# Changing a minibinder against CbiX, residue by residue

Our target is the bacterial cobalamin biosynthesis protein CbiX: MDVRRFLKGMDKNQNAAVLIVGHGSTVNPDSSAPTWIHAREIQGRKIFGDVRCAFWKEEPSLRDARFFFDDKTIRKVFVVPNFISEGYFTQAVIPRELELKGPVTTRANGQISNQWATTRL

Our starting point is this 75-residue minibinder: QYKKKKYAIQLLDGKFAKEIYKIFQKLAEENGGISRKDYINFKTDAIILAVMRALFKDDDEDDEEFFELFKEFLQ

This is the structural model for those sequences.
Amino acid sequence: MDVRRFLKGMDKNQNAAVLIVGHGSTVNPDSSAPTWIHAREIQGRKIFGDVRCAFWKEEPSLRDARFFFDDKTIRKVFVVPNFISEGYFTQAVIPRELELKGPVTTRANGQISNQWATTRL
Amino acid sequence: QYKKKKYAIQLLDGKFAKEIYKIFQKLAEENGGISRKDYINFKTDAIILAVMRALFKDDDEDDEEFFELFKEFLQ
């Protein structure tokens, strides 16, 4: 595999999405700005089918992120924590708020009680 | 609306992200500073590499190859 080509955006994986997550701050609303910058740069490389941000202490929230991928051909979502976010945030908060049930969680798009929705539509 | 597809969601290993951050910090110290544009590109490449590792690395492969490629892109 030629990782250099992937890093330059020459090979694309449109069925994968990146969710970049940060702590956020209710005190300093600019604390999320670096995370948004990186998401926009990654999206501009056009490698992945979607690139989104979510935060514990700001909007859009980690809880909102459960519903971000409801209308895409996305089959894999990779949650990337802020590089300085270790311990409680990564081990407890992110899994709890995103409702992760193990190292990989399978999720229906939309996450509704959905026997009725799929039958009716 | 039609049947919705399933997707897999996973939280990437914080250990790998921490090692990438250490490489970046070391390069910044060695270079006496990095332009704002280069900083954004380095962090962006680190995130992309972490996702590509998750997509394509076999379970028994060493992370060292990915770290060395990352260092190469930073130089």

Let's look at the site. The binder's strand, around A8 to L11, pairs with the target strand carrying V77 and V79. The binder's second helix lies against a hydrophobic surface that includes target F6, V18, I42, F48 and F78, while its third helix meets the target's N-terminus.

Every structure and every effect on binding here comes from computation, not experiment. Each trial changes the binder and is compared with the best version so far, the working design.

## Trial 1: F56->Y

With F56->Y, affinity for the target will probably stay about where it is. In the second helix, phenylalanine touches target M1 and F6. Tyrosine keeps F6 and adds hydrogen bonds to target N13 and the G9 backbone. But the salt bridge between binder E72 and target R4 goes, so gains and losses may cancel. We keep phenylalanine.

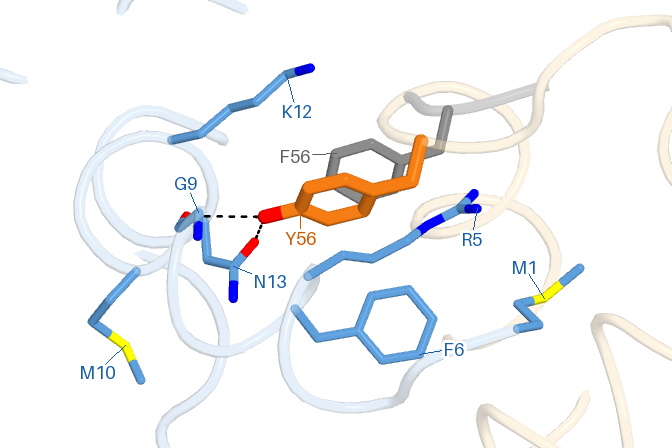
F56->Y near target F6, G9 and N13, with the old side chain gray, the new one orange and target residues blue. Only one of the repeated predictions is pictured each time, with dashes for its possible hydrogen bonds; some don't hold up in repeat predictions, and the text doesn't count them.

## Trial 2: K4->D/L11->P

The K4->D/L11->P variant's predicted affinity decreases. Binder K4 only grazes the target, whereas L11 nestles among target V79, P81, T90, I94 and P95. Neither replacement holds a contact, and the binder repositions. Proline suits strands poorly, but we cannot separate the two changes. Both are dropped.

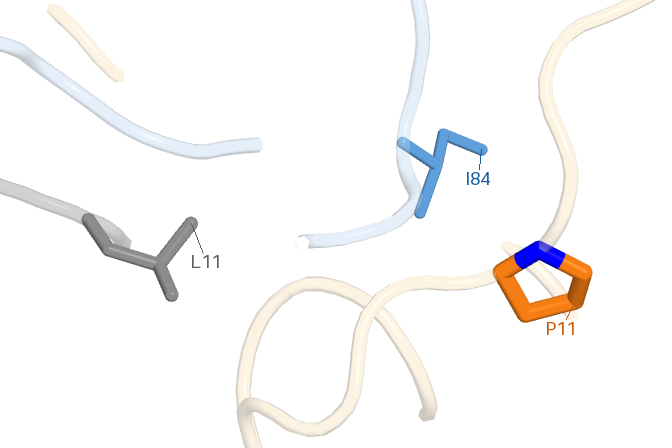
L11->P near target I84, with the old binder laid onto the new pose.

## Trial 3: I9->V

The binder with I9->V should bind about as avidly as the working design. This strand residue keeps target V77, L100 and its backbone bond to T105, while trading V79 for R107. A slightly smaller branched side chain seems adequate, but isoleucine stays.

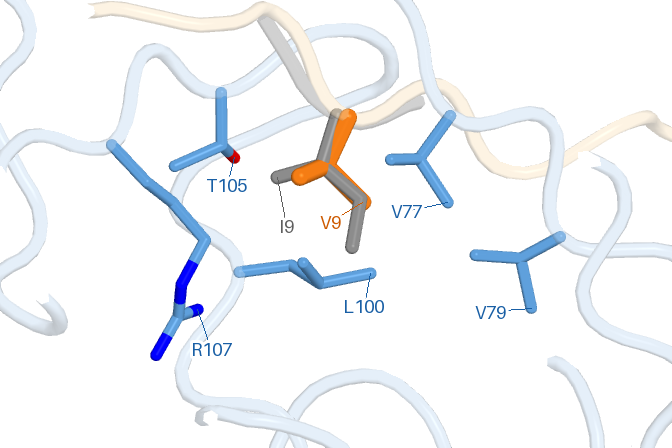
I9->V among target V77, V79, L100, T105 and R107.

## Trial 4: L12->F

Now we make L12->F, and the predicted result is impaired binding. Just past the binder's strand, leucine touches target F78 and V80 and forms a backbone bond with V79. Phenylalanine loses these and meets target L121 as the binder moves. The ring may be too bulky here, and we discard it.

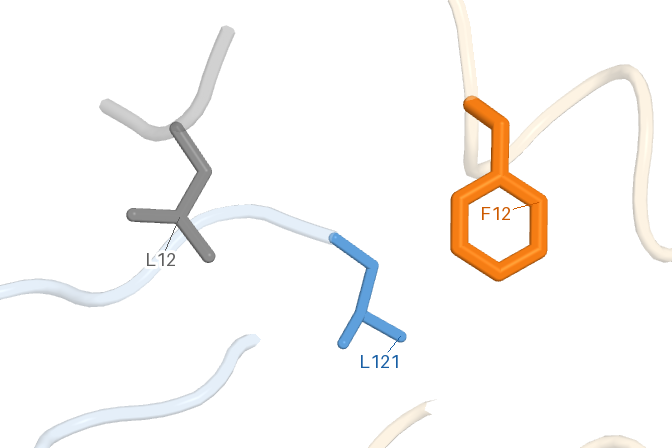
L12->F near target L121, with the old binder laid onto the new pose.

## Trial 5: K4->I

With K4->I, affinity will probably decrease. This loop lysine only brushes target N109 and I112, and isoleucine finds no lasting partner. Yet the binder shifts, and its residues 5 to 7 lose contacts. The local contacts don't explain why, but we now have reason not to blame trial 2 on proline alone. Lysine stays.

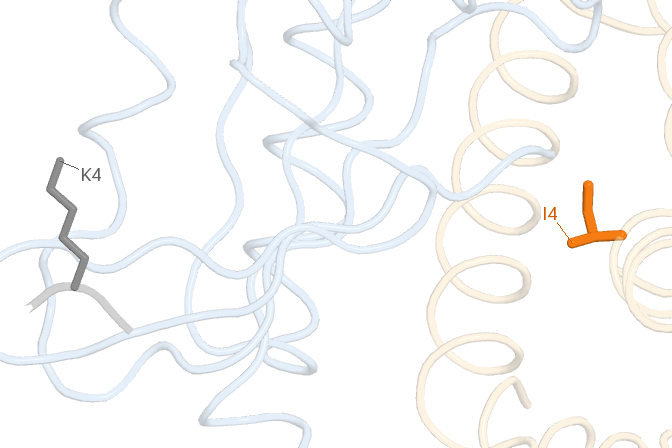
K4->I, with the old binder laid onto the new pose and no target residue close enough to draw.

## Trial 6: L55->Y

The L55->Y variant's computed affinity falls. Leucine, in the second helix, rests against target A16 and F78. Tyrosine keeps F78 and hydrogen-bonds to target N13, but gives up A16, and binder I9 and L12 lose some packing. Perhaps the larger side chain disturbs the fit. We keep leucine.

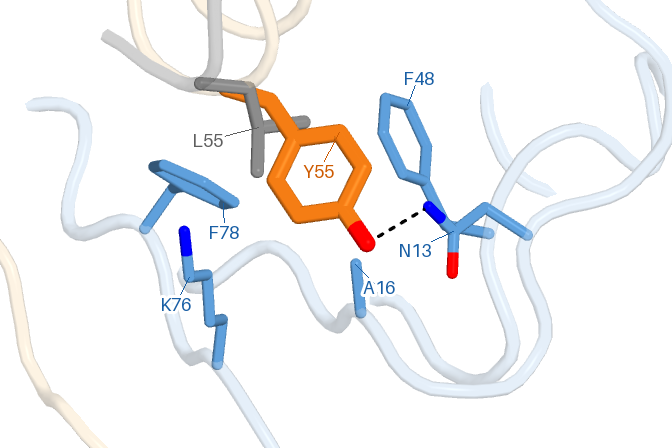
L55->Y among target N13, A16, K76 and F78.

## Trial 7: F73->Y

The binder with F73->Y is expected to bind about as well as the working design. Phenylalanine in the third helix touches target R4, L7 and K8, while tyrosine has no consistent partner. Those contacts apparently contribute little. The working design stands.

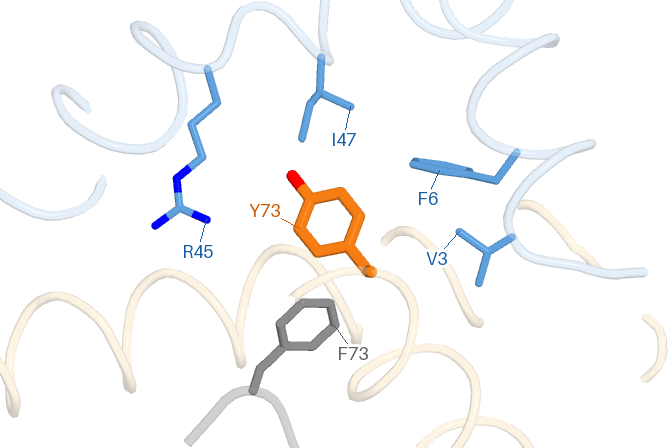
F73->Y near target V3, F6, R45 and I47, with the old binder laid onto the new pose.

## Trial 8: A17->I/L49->F

Next comes A17->I/L49->F, and what follows in the model is enhanced binding. In the first helix, alanine touches target F83, and isoleucine reaches V80 as well. In the second, leucine skims target V3 and L7, and phenylalanine makes no lasting contact. Fuller hydrophobic packing at 17 is plausible, but neither change is tested alone. Both enter the working design.

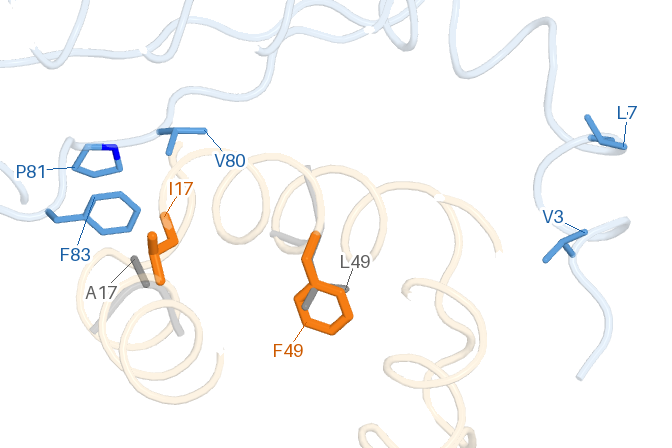
A17->I/L49->F, with target V3, L7, V80, P81 and F83.

## Trial 9: L55->R

With L55->R, affinity is likely to drop. Arginine hydrogen-bonds to target N13, N15 and the K12 backbone, but loses A16, and binder I9 comes away from target V77 and V79. As with tyrosine, new polar contacts seem a poor trade for leucine's compact fit. We reject it.

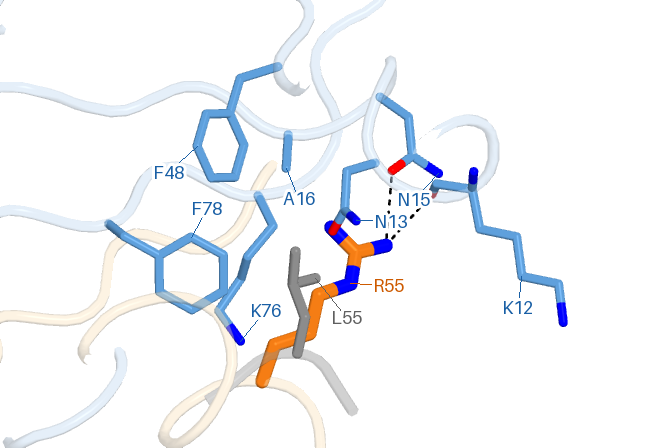
L55->R among target K12, N13, N15, A16 and F78.

## Trial 10: I48->N/E72->K

The I48->N/E72->K variant's predicted affinity declines. Binder I48, in the second helix, sits among target I42, R45, I47 and F48; asparagine retains only I42. Binder E72 grazes target V3, and lysine holds no contact. Lost hydrophobic packing is a reasonable suspect, though the charge reversal could also matter. Neither is kept.

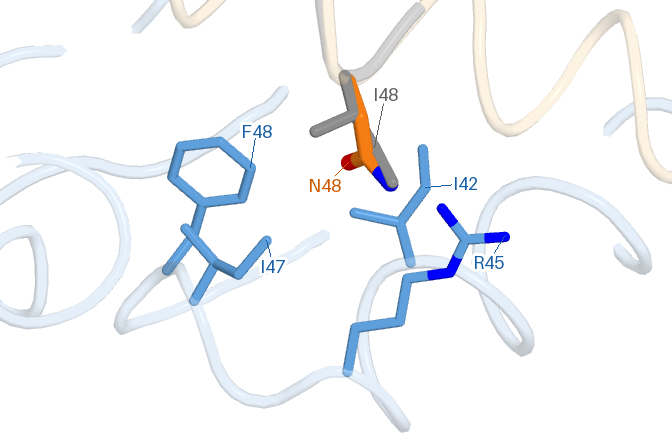
I48->N beside target I42, R45, I47 and F48.

## Trial 11: K3->N/L12->F

The binder with K3->N/L12->F should bind far less avidly than the working design. Binder position 3 has no regular partner before or after. Phenylalanine at 12 again loses target F78 and the V79 backbone bond, and the binder moves. This echoes trial 4, although asparagine may add to the damage. We discard both.

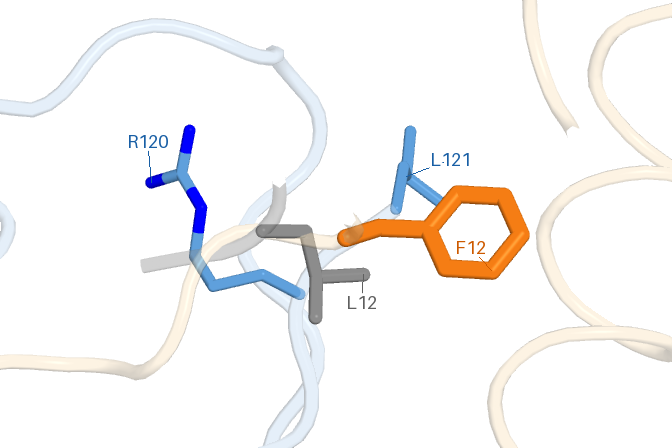
L12->F near target R120 and L121, with the old binder laid onto the new pose.

## Trial 12: A8->V

We change A8->V, and the predicted net effect on binding is about nil. Either residue makes backbone hydrogen bonds to target R75 and V77. This strand position seems to work through its main chain, which valine preserves. Alanine remains.

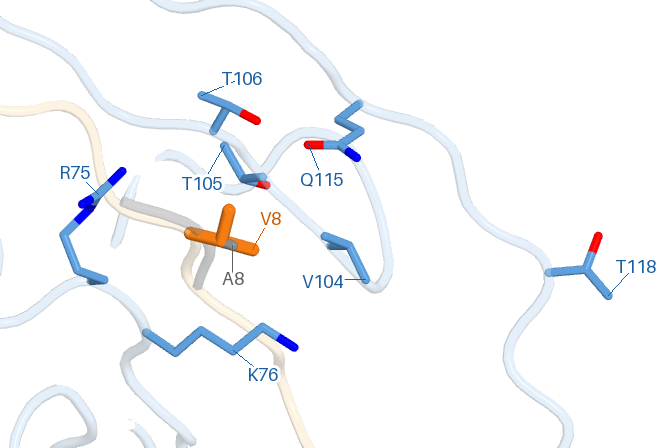
A8->V near target R75, K76, V104 and T106.

## Trial 13: K5->L/Q10->V

With K5->L/Q10->V, affinity will probably weaken. Leucine removes a positive charge near target R75, which sounds helpful, but position 5 loses its backbone bond to target N109. Valine at 10 keeps the bond to target V79 and loses that to V77, which binder K6 picks up. The strand pairing rearranges, and either change could be responsible. We keep neither.

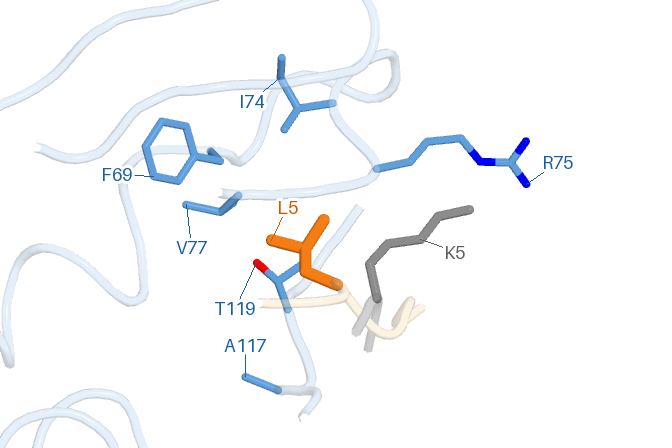
K5->L near target I74, R75, A117 and T119, with the old binder laid onto the new pose.

## Trial 14: Y7->W/F70->S

The Y7->W/F70->S variant's modelled affinity decreases. In the loop before the strand, tryptophan keeps tyrosine's contacts with target F69, R75, V77 and R107, loses N109 and hydrogen-bonds to D70. Binder position 70 merely brushes target F6 either way. These contacts explain little; serine might weaken the binder's own core. Both are dropped.

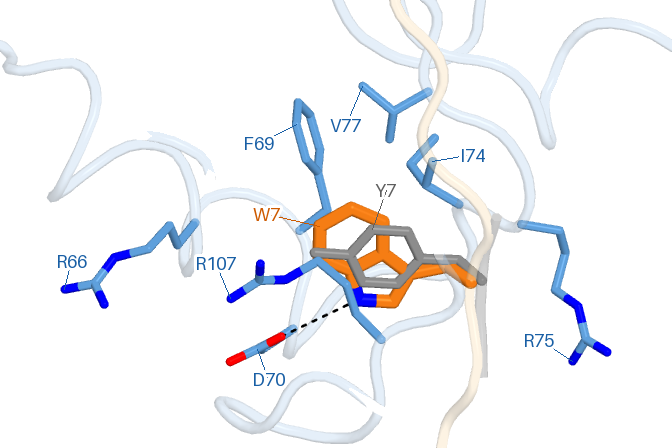
Y7->W among target F69, D70, R75, V77 and R107.

## Trial 15: Y7->K

The binder with Y7->K is expected to bind less tightly than the working design. Lysine forms a salt bridge with target D70 but gives up packing against F69, V77, R107 and N109. The charge pair apparently cannot replace tyrosine's broad fit, so tyrosine stays.

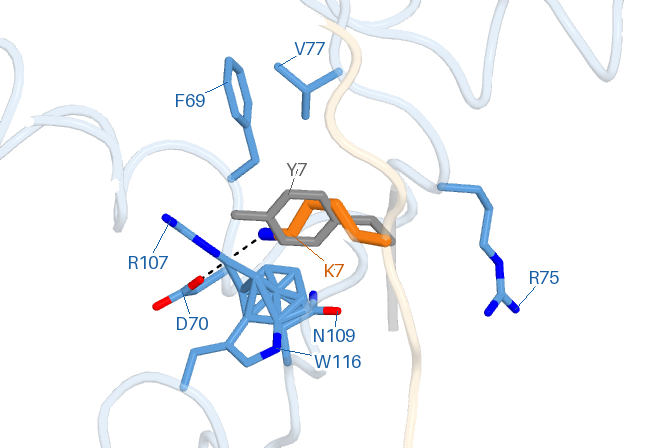
Y7->K among target F69, D70, R75, V77 and R107.

## Trial 16: L12->I

Now we try L12->I, and the prediction is stronger binding. Isoleucine keeps the backbone bond to target V79 and leans on V80 instead of F78. The binder resettles: its Y21 hydrogen-bonds to the target P81 backbone and its I23 meets target W116, while backbone bonds to target R107 and N109 go. A branched aliphatic side chain may suit this strand end where a ring does not. We carry it forward.

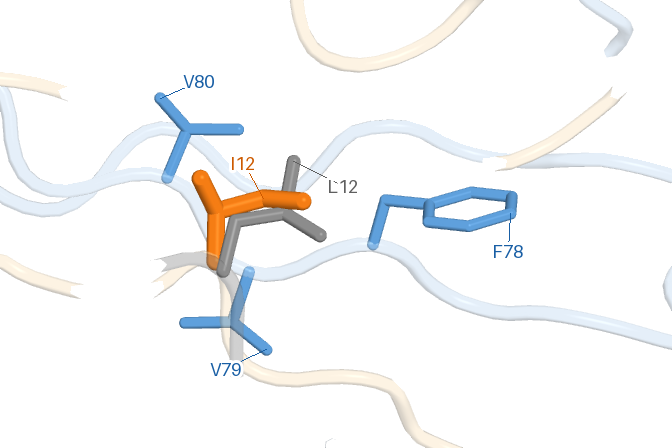
L12->I beside target F78, V79 and V80.

## Trial 17: E72->I

With E72->I, affinity will probably fall. Glutamate in the third helix touches target V3, and isoleucine does not. The binder moves, losing its new contacts with target P81 and W116. One lost contact hardly explains that, though isoleucine may be uncomfortable at an exposed position. Glutamate stays.

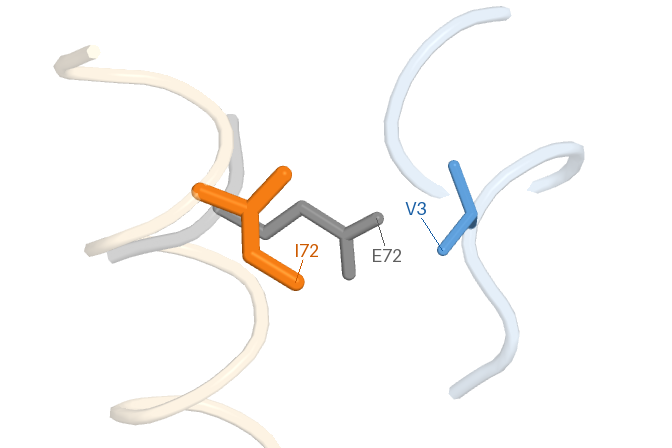
E72->I near target V3.

## Trial 18: F16->T/F70->W

The F16->T/F70->W variant's predicted affinity drops sharply. Binder F16, in the first helix, lies against target I112, which threonine no longer reaches. Tryptophan at 70 loses a glancing contact with target F6. Again the binder shifts away from target P81 and W116. Either change might upset the helices' packing, and we reject both.

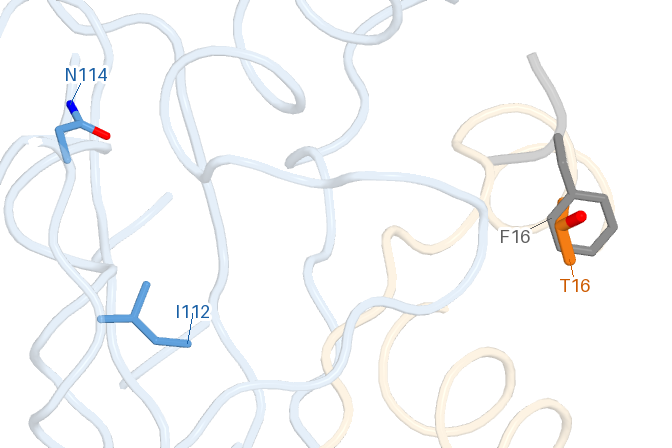
F16->T near target I112 and N114.

## Trial 19: Q10->V/L11->P

The binder with Q10->V/L11->P should bind much less avidly than the working design. Valine loses the backbone bond to target V77, and proline loses leucine's packing against target V79 and I94. As in trial 13, binder K6 pairs with target R75 and V77, suggesting a slipped strand. Neither change is isolated, and neither is kept.

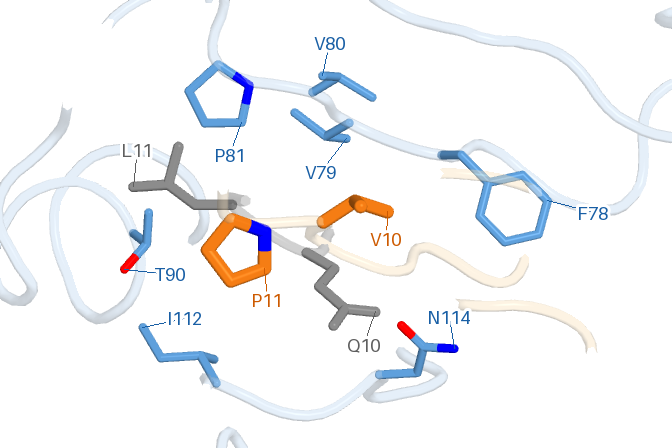
Q10->V/L11->P near target F78, V79, V80, P81 and T90, with the old binder laid onto the new pose.

## The final design

The best design overall carries L12->I/A17->I/L49->F: QYKKKKYAIQLIDGKFIKEIYKIFQKLAEENGGISRKDYINFKTDAIIFAVMRALFKDDDEDDEEFFELFKEFLQ

It is predicted to bind far better than the start, with a confidently modelled interface. Binder F49, which made no lasting contact when introduced, now joins I23 and F67 against target W116.

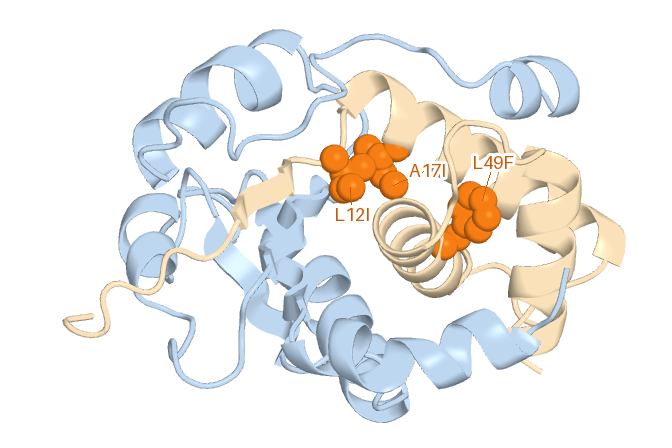
The final complex, with the target pale blue, the binder pale orange and side chains that differ from the start as orange spheres.

## What this target wants

The predictions favor a binder strand whose positions 8, 10 and 12 pair with the backbone of target R75, V77 and V79. Around it they favor tyrosine at 7, isoleucine or valine at 9, leucine at 11 and isoleucine at 12. Alanine and valine both serve at 8.

On the helices, they favor hydrophobic side chains: binder I48 against target I42 and F48, L55 against target A16 and F78, and F16 against target I112, although only L55 is tested alone. I17 and F49 are favored as a pair. Binder positions 56 and 73 accept phenylalanine or tyrosine.

The predictions argue against phenylalanine at 12, lysine at 7, and tyrosine or arginine at 55. Variants with valine at 10 or proline at 11 also fare poorly, always alongside another change. Even lightly engaged K4 and E72 are best left alone. On this target, a new hydrogen bond or salt bridge is not predicted to pay for lost packing.